Reworking a nanobody against a biotin carboxyl carrier protein

The target is the biotin carboxyl carrier protein of acetyl-CoA carboxylase, from an Elusimicrobiota bacterium. It belongs to the enzyme that begins fatty acid synthesis, and it carries that enzyme's biotin. The binder is a nanobody, a single antibody domain that meets its target mainly through three loops, CDR1, CDR2 and CDR3.

Target sequence: MISLEELKKYIDFLSTTDIEELEIVSPDGEKILLKRRELLNIPAPTQETLNVKKETIEAKIEQQTEEKKEFIITSPMVGKFLLSVSQDHPPFIFVGMKVKQGQKVAIIETMRMFRDVVSQKNGVVKKILVEDGQFVEYKQPLIVLELEEEEKEKV
Starting binder sequence: QVQLQESGGGLVQAGGSLRLSCAASGSTSNINQVDWDRQAPGKQRELVATIYSDGDTDYADSVKGRFTISRDNAKNTVYLQMNSLKPEDTAVYYCNALKLLSPDKAYNYWGQGTQVTVSS

Here is the predicted structure of the unmutated complex.
């Protein structure tokens, strides 16, 4: 977290330098963008090459850091939602885990019958919307995945 | 909210074909998937076909190779093409849309259903 006194120091520093833009990122992930207001009234346009590289000003305001595409895994039937084969075994998934299409992520138990819940997509578990052992209904949302986007990764 | 309207049901002879439509209106953004379900008399509702937001599809084993789900984004409409119909396909067919309202909340929307009757 940046205090007002520290912010003043950065502002004063900016006024004594040629820097047009300063981005401050706190350890908490907060971002503060300081921008020098250029004089609109520049005497004679000389080739003053005091340009700071502005490409790094892809300053991302944290307020709108949107999530990627999300995919929701729903229950195929009514029953008890189980994250593991038993309390003594590790869960099939946890938040932050990568899952692949077809991967078993849970079990639904009803009347001594089991149905596997599988992921339909490759992604990262973002949130588990229900608790282990919770009774769930047909088509109830269970797990939110963050899908990976296919982008150009090479030149 | 999302409003779903099914159409295209009716009476058809075994071996025939029908095409069901599910027209969506209202706030149709962020729909994760659209399903066709069916419910025969005296039976529980069952999943027939799914189309996901990326265009992938999935089918119940009982309809694979006979039914095709598709989408026309310009019309906000999902279709179910049903070929080689059998008397066991007789049911009320329902459209269902799963919409993500927030990171923590998703909601199912259902249509009213359309009757499909396949005579022997």
């Amino acid at each position: 977290m940046i205090s007002l006194e520290e912010l003043k120091k950065y502002i004063d520093f900016l006024s004594t330098t040629d820097i047009e833009e300063l981005e401050i990122v706190s350890p908490d992930g907060e971002k503060i963008l300081l921008k020098r207001r250029e004089l609109l009234n520049i005497p004679a346009p000389t080739q003053e090459t005091l340009n700071v590289k502005k490409e790094t000003i892809e300053a991302k305001i944290e307020q709108q850091t949107e999530e990627k595409k999300e995919f929701i895994i729903t229950s195929p039937m009514v029953g008890k939602f189980l994250l593991s084969v038993s309390q003594d075994h590790p869960p099939f998934i946890f938040v932050g885990m990568k899952v692949k299409q077809g991967q078993k992520v849970a079990i639904i138990e009803t009347m001594r019958m089991f149905r596997d819940v599988v992921s339909q997509k490759n992604g990262v578990v973002k949130k588990i919307l229900v608790e282990d052992g919770q009774f769930v209904e047909y088509k109830q949302p269970l797990i939110v995945l963050e899908l990976e986007e296919e982008e150009k990764e090479k030149v | 909210q999302v409003q779903l309207q099914e159409s295209g049901g009716g009476l058809v002879q075994a071996g025939g074909s029908l095409r069901l439509s599910c027209a969506a209106s209202g706030s149709t953004s962020n729909i994760n998937q659209v399903d066709w379900d069916r419910q025969a008399p005296g039976k529980q509702r069952e999943l027939v076909a799914t189309i996901y937001s990326d265009g992938d599809t999935d089918y119940a084993d009982s309809v694979k190779g006979r039914f095709t789900i598709s989408r026309d984004n310009a019309k906000n409409t999902v279709y179910l093409q049903m070929n080689s119909l059998k008397p066991e396909d007789t049911a009320v067919y329902y459209c269902n849309a799963l919409k993500l309202l927030s990171p923590d909340k998703a909601y199912n929307y259902w249509g009213q259903g359309t009757q499909v009757t396949v005579s022997s």

Structures and binding outcomes alike are computed here; nothing in this document has been measured. Binder residues are numbered sequentially along the chain, not by an antibody scheme.

In its starting pose the nanobody covers a strand of the target around E70, F71 and I72, and a loop running from Y138 to P141. Lysines stand around this patch: K121, K127 and K139. From CDR1, the binder's N32 rests on I72 and hydrogen-bonds to its backbone, while D35 forms a salt bridge with K139. The framework adds D37, which meets Y138 and K139, L47, whose backbone hydrogen-bonds to Y138, and W110, which lies against K139. In CDR2, Y52 packs on F71, and D54 and D56 both pair with K121. CDR3 brings L98 and L100 to the strand, D104 to K127, A106 to P141, and N96 and N108 to K139. This design is the first reference. Each round changes the current reference, and a swap is carried forward only if the result is predicted to be better.

The first round makes two swaps in CDR2: Y to R at position 52 and D to N at position 54. In the reference, Y52 packs on the target's F71, and D54 forms a salt bridge with its K121. Carrying both swaps, the complex with the target appears less stable than the reference in the model, so neither is kept. The model does not place either new side chain with confidence. A likely reason is charge, since the pair removes an acid and adds a base close to a lysine, but the two effects cannot be separated here.

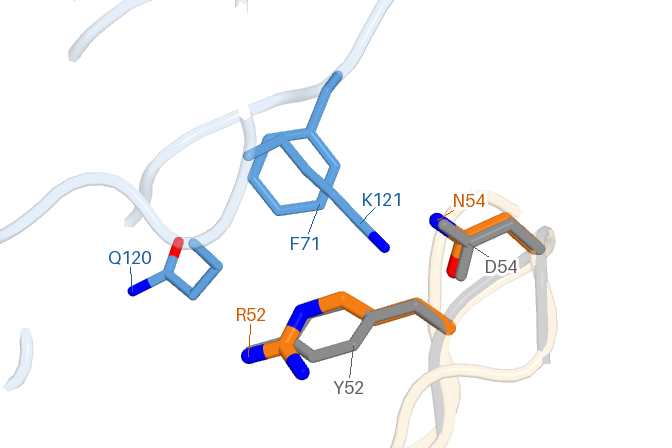
Y to R at position 52 and D to N at position 54, with the old side chains in gray, the new ones in orange and the target's F71, Q120 and K121 in blue. Here and below, any dashes link polar atoms that lie close in one sampled model; some don't hold up in repeat predictions, and the text doesn't count them.

The second round makes the swap D to N at position 54 alone, again replacing the acid that pairs with K121. Against the reference, this variant ties on predicted affinity, and the reference stays as it was. N54 comes only slightly near the target's L147. Elsewhere the binder's Q33 gains a hydrogen bond to the backbone of I72, D35 settles against K139, and L98 reaches T74. These gains may offset the lost salt bridge. The tie also suggests that the first round's loss came from R52, or from the two swaps together, rather than from N54 alone.

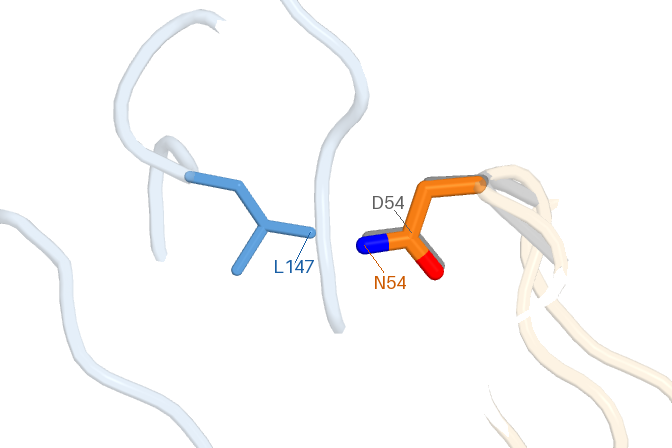
D to N at position 54, beside the target's L147.

The third round returns to position 52 with Y to D, replacing the aromatic ring that packs on F71. The thing to know about this swap is that it is predicted to strengthen the interaction with the target, so D52 joins the reference. The shorter side chain still touches F71 and now forms a salt bridge with K121. The binder's Q33 also packs on F71 and I72 and hydrogen-bonds to the backbone of I72. The likely gain is one of charge, an acid meeting a lysine.

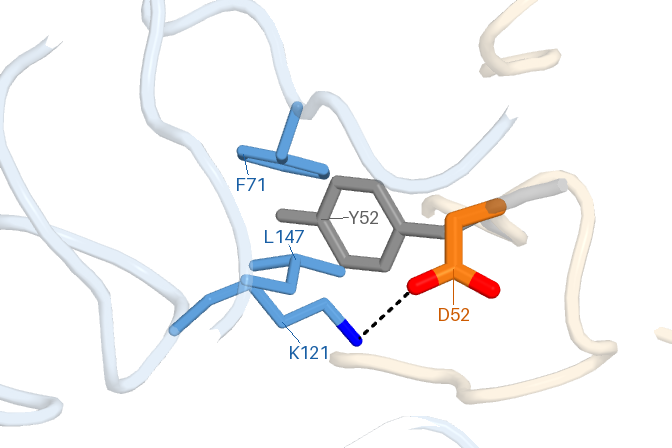
Y to D at position 52, with the target's F71, K121 and L147.

The fourth round makes the swap Q to E at position 33, in CDR1. Q33 now packs on F71 and I72 and hydrogen-bonds to the backbone of I72. Under Q to E, the interface with the target is predicted to become weaker, and Q33 stays. E33 keeps only a slight touch on F71, and the hydrogen bond is gone, as is the packing of the binder's D35 and N96 on K139. The two side chains are nearly the same size, so the added negative charge is the probable culprit.

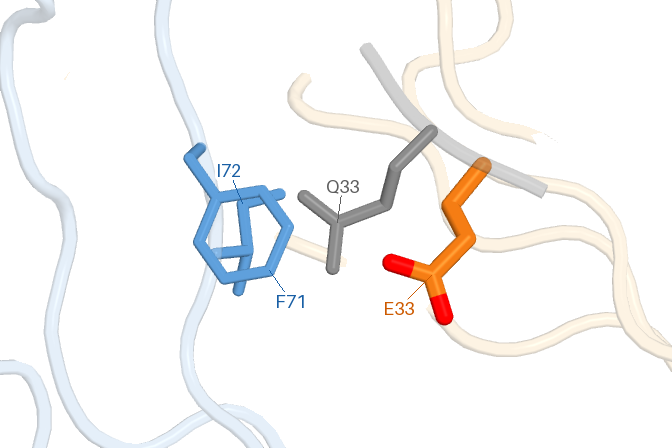
Q to E at position 33, beside the target's F71 and I72.

The fifth round moves to CDR3, with N to L at position 108. N108 hydrogen-bonds through its side chain to the backbone of the target's K139. Introduced into this binder, the swap is a large predicted setback for binding, and it is dropped. The model finds no dependable position for L108. Leucine cannot form a side-chain hydrogen bond, which probably accounts for much of the loss.

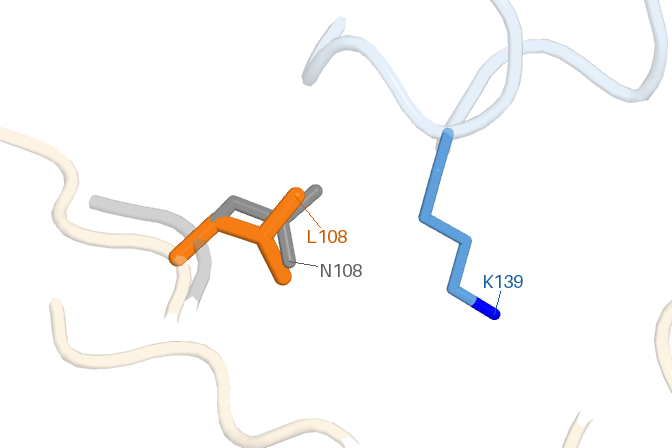
N to L at position 108, near the target's K139.

The sixth round makes the swap N to F at position 32, in CDR1, where N32 packs on the target's I72. N to F at position 32: a much worse binder, by prediction, and the reference is unchanged. F32 has no well-defined place in the model. Phenylalanine is far bulkier than asparagine and cannot hydrogen-bond through its side chain, so poor fit is a reasonable inference.

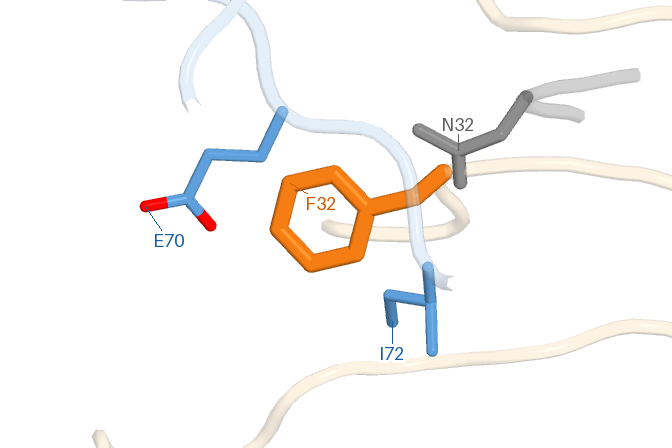
N to F at position 32, with the target's E70 and I72.

The seventh round makes the swap N to D at position 108, where the asparagine side chain holds the backbone of K139. Carrying it, the complex with the target appears much less stable than the reference in the model, and N108 remains. D108 is not placed with confidence. It is almost the same size as asparagine but charged, so this position seems to need the neutral amide itself, and a negative charge near a lysine does not make up for losing it.

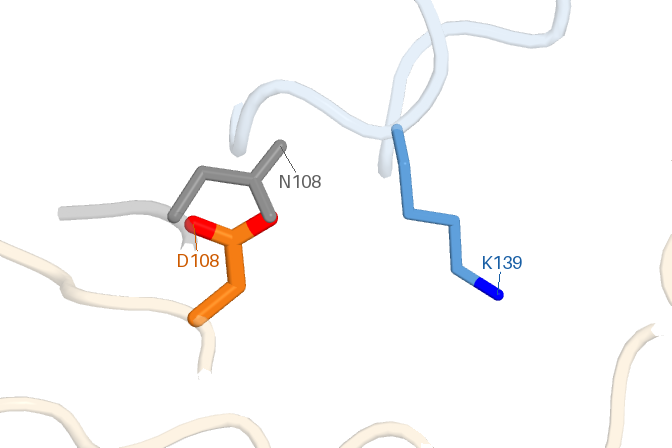
N to D at position 108, beside the target's K139.

The eighth round pairs two swaps, Q to I at position 33 and N to E at position 108. Q33 packs on F71 and I72 and hydrogen-bonds to the backbone of I72; N108 hydrogen-bonds to the backbone of K139. Against the reference, the double variant loses heavily on predicted affinity, and neither swap is kept. Neither new side chain has a clear position. Both replace a neutral amide, which may be the common fault, though the round cannot divide the loss between them.

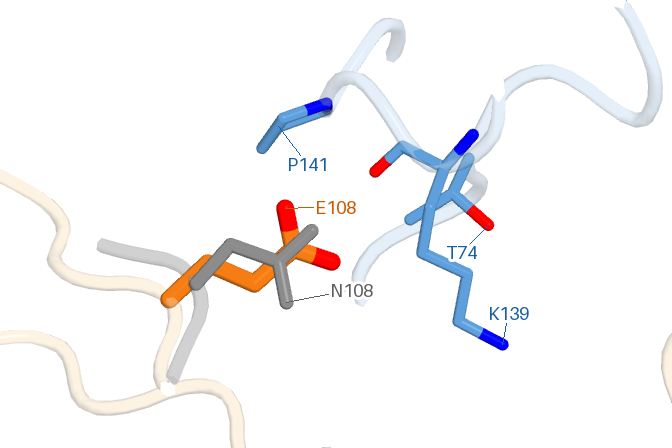
N to E at position 108, with the target's T74, K139 and P141.

The ninth round makes the swap L to F at position 98, in CDR3, where L98 packs on the target's I72 and T74. The thing to know about this swap is that it is predicted to weaken the interaction with the target, so L98 stays. F98 keeps T74 and reaches P141 but leaves I72. The whole pose shifts, and the binder's D35 and N96 no longer pack on K139. The larger aromatic ring probably does not fit where leucine did.

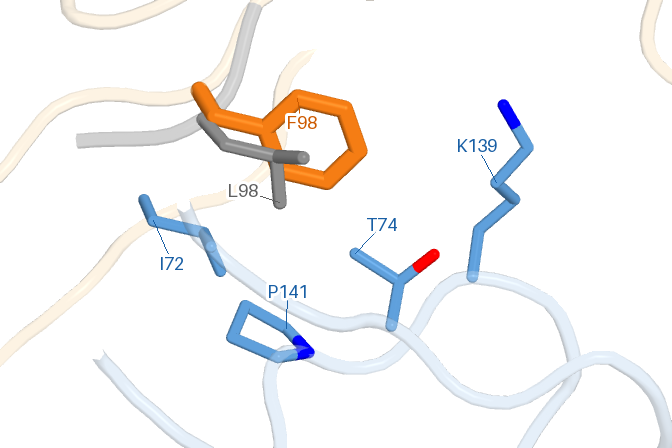
L to F at position 98, among the target's I72, T74, K139 and P141.

The tenth round makes the swap N to G at position 96, also in CDR3, where N96 lies against the target's K139. Under N to G, the interface with the target is expected to become far weaker, and the swap is not carried forward. The model gives no firm placement at G96. Glycine has no side chain to cover K139, and it also makes a loop more flexible; either could contribute.

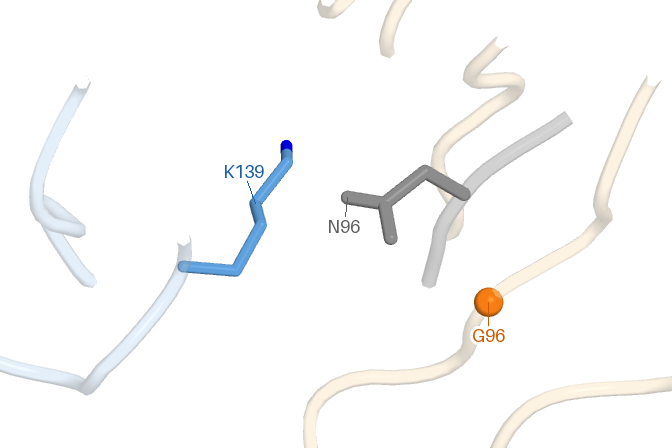
N to G at position 96, near the target's K139.

The eleventh round makes the swap D to P at position 104, where D104 forms a salt bridge with the target's K127. Introduced into this binder, the swap is a predicted setback for binding, and D104 is retained. P104 still packs on K127, but it carries no charge to pair with the lysine, and that loss is the simplest explanation.

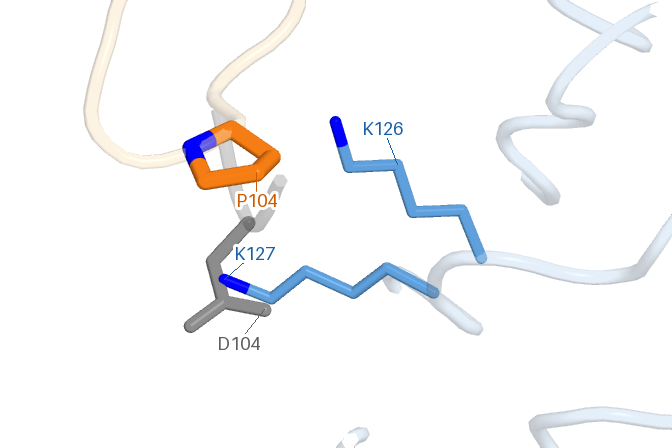
D to P at position 104, with the target's K126 and K127.

The twelfth round makes the swap D to R at position 52, where D52 packs on F71 and forms a salt bridge with K121. D to R at position 52: a worse binder, by prediction, and D52 stays. R52 is not idle, since it hydrogen-bonds to the backbone of E70 and packs on F71 and L147. But the pose shifts, and the binder's Q33 loses its packing on F71 and I72. Replacing an acid with a base beside K121 probably costs more than the new contacts return.

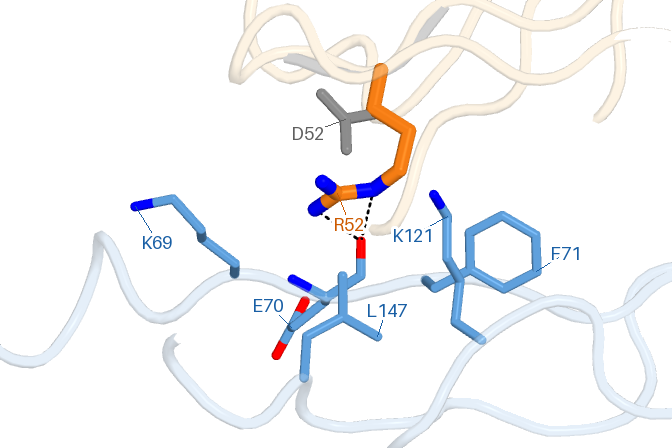
D to R at position 52, among the target's K69, E70, F71, K121 and L147.

The thirteenth round pairs Q to F at position 33 with T to W at position 50, in CDR2. Q33 packs on F71 and I72 and hydrogen-bonds to the backbone of I72, while T50 only grazes F71. Carrying both swaps, the complex with the target appears less stable than the reference in the model, and both are dropped. Neither aromatic side chain is confidently placed. Two large rings may be too much bulk for this spot, but the round cannot say which matters more.

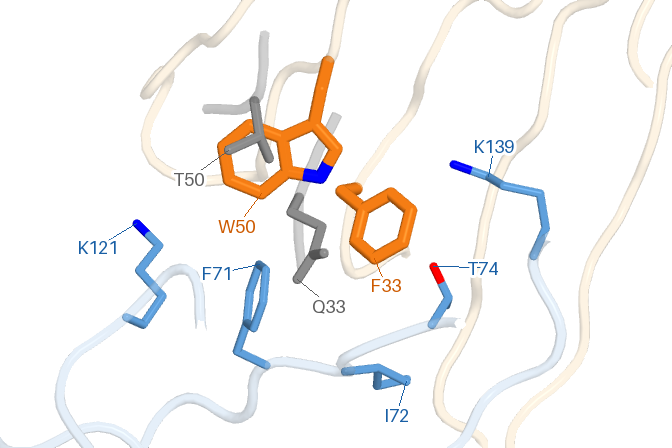
Q to F at position 33 and T to W at position 50, near the target's F71, I72, T74, K121 and K139.

The fourteenth round pairs D to N at position 58, in CDR2, with Y to L at position 107, in CDR3. D58 lies loosely by the target's Q101 and Q120, and Y107 has no steady contact with the target. Against the reference, the double variant wins on predicted affinity, and both swaps are carried forward. N58 sits near Q101, Q120 and K121, and L107 brushes P141. These contacts are too light to explain the gain, and neither swap can claim it alone.

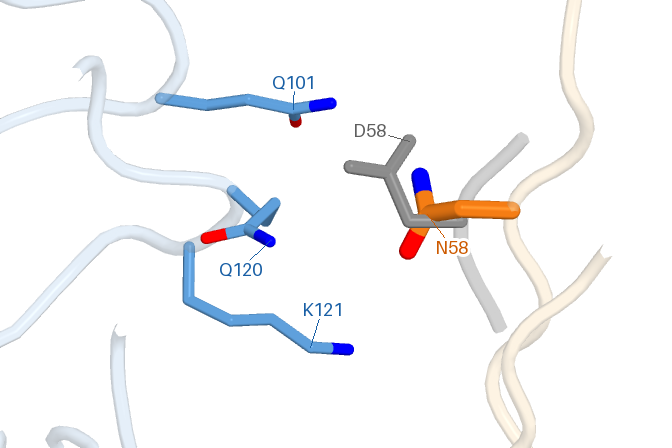
D to N at position 58, with the target's Q101, Q120 and K121.

The fifteenth round makes the swap D to N at position 54, tried earlier in a different background. In the present reference, D54 forms a salt bridge with the target's K69. The thing to know about the swap here is that it is predicted to strengthen the interaction with the target, so N54 is kept. N54 itself makes only light contact with K69 and L147, while the binder's N58 gains a hydrogen bond to the backbone of Q120. That bond may help, though the contacts do not fully show why losing a salt bridge should pay.

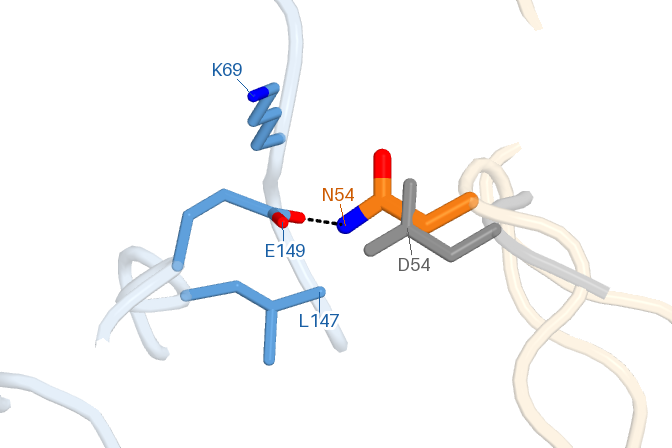
D to N at position 54, beside the target's K69, L147 and E149.

The sixteenth round makes the swap N to H at position 96, where N96 packs on the target's K139. Under N to H, the interface with the target is predicted to become far weaker, and N96 stays. H96 still packs on K139, but the pose shifts. The binder's D56 gains a salt bridge with K121 and D104 packs on K127, while D35 leaves K139, T50 leaves F71 and D52 no longer packs on K121. Histidine's larger ring may push the loop out of place.

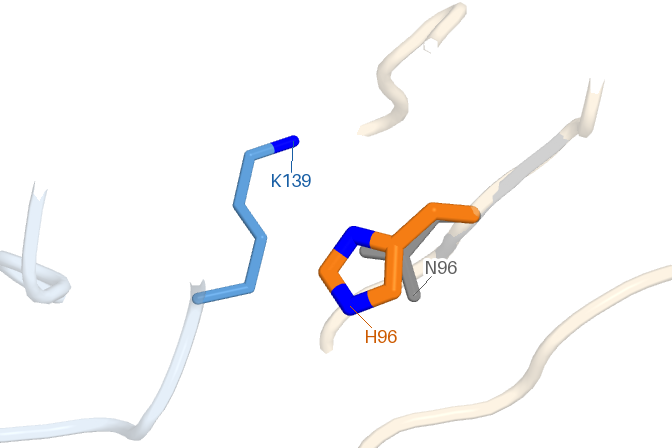
N to H at position 96, near the target's K139.

The seventeenth round makes the swap N to M at position 108, where N108 hydrogen-bonds to the backbone of K139. Introduced into this binder, the swap is a large predicted setback for binding, and it is dropped. M108 does find contacts, packing on K139 and P141, and in the shifted pose D52 reaches L147 and L100 reaches I72. In exchange, N32 leaves I72, N96 leaves K139 and L98 leaves T74. Methionine offers greasy contact where a polar amide had held the backbone, which is probably the wrong trade.

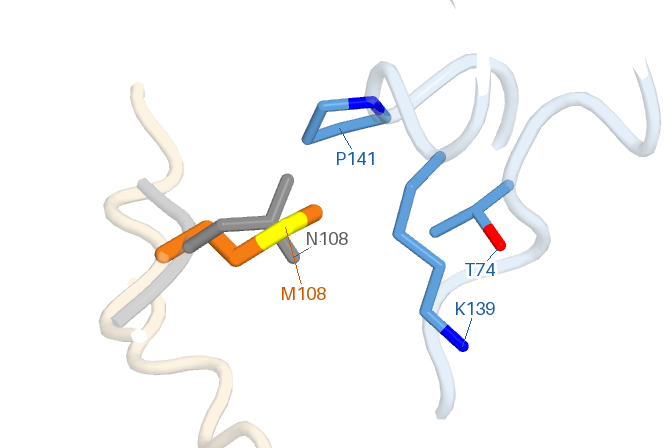
N to M at position 108, with the target's T74, K139 and P141.

The eighteenth round makes the swap D to H at position 52, where D52 packs on F71 and K121 and forms a salt bridge with K121. D to H at position 52: a much worse binder, by prediction, and the reference keeps its aspartate. H52 packs on K68 and F71 and hydrogen-bonds to the backbone of E70, but the pose shifts. The binder's D56 now pairs with K121, which evidently does not make up the difference. Histidine lacks aspartate's negative charge, the likeliest reason for the loss.

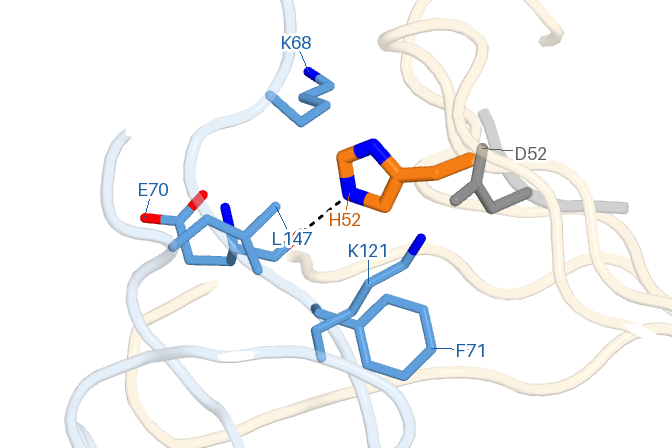
D to H at position 52, among the target's K68, E70, F71, K121 and L147.

The best design overall is therefore the reference from the fifteenth round. It carries four changes from the start, Y to D at 52, D to N at 54, D to N at 58 and Y to L at 107, and it is predicted to bind far better than the starting design.

Final binder sequence: QVQLQESGGGLVQAGGSLRLSCAASGSTSNINQVDWDRQAPGKQRELVATIDSNGDTNYADSVKGRFTISRDNAKNTVYLQMNSLKPEDTAVYYCNALKLLSPDKALNYWGQGTQVTVSS

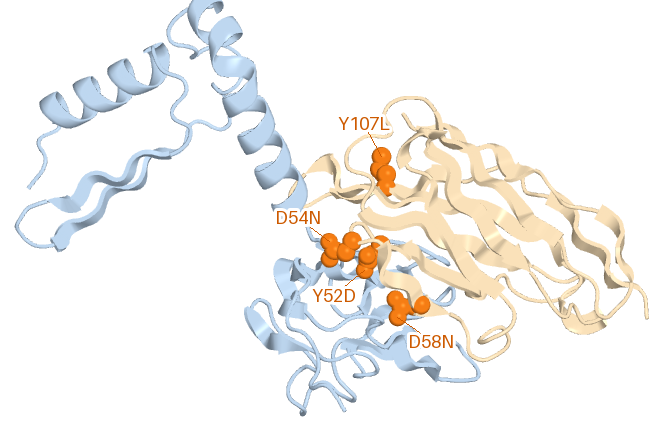
The whole final complex, with the target in pale blue, the binder in pale orange and the side chains that differ from the start as orange spheres.

What this target wants, as far as the predictions go, is a binder that matches its lysines with acids and holds its backbone with neutral amides. At position 52 they favor aspartate, facing K121; tyrosine is weaker there, and arginine and histidine both lose. At position 104 they favor an acid for K127. D35 and D37 pair with K139 in the final model, but neither was varied, so their importance is inferred from contacts alone.

More acid is not always better. Asparagine at position 54 makes no difference in the starting design and helps in the later one, so its value depends on its surroundings. Asparagine at 58 and leucine at 107 are favored only as a pair.

The amides are the strictest requirement. At position 108, leucine, aspartate and methionine each cost a great deal alone, as did glutamate alongside a second swap, so asparagine should stay. At position 96, both glycine and histidine fail badly, which favors a side chain of asparagine's modest size against K139. Glutamine suits position 33, by the F71 and I72 strand; glutamate is worse there, while isoleucine and phenylalanine were tried only with partners. Position 32 favors small, polar asparagine over phenylalanine, and position 98 favors leucine over the same bulky ring.

The predictions therefore advise against a base near K121, greasy or charged side chains at 108, and large aromatics at 32 and 98. They also carry a broader caution: several losing variants gained new contacts of their own, so a new contact is worth little if the rest of the interface has to move to make it.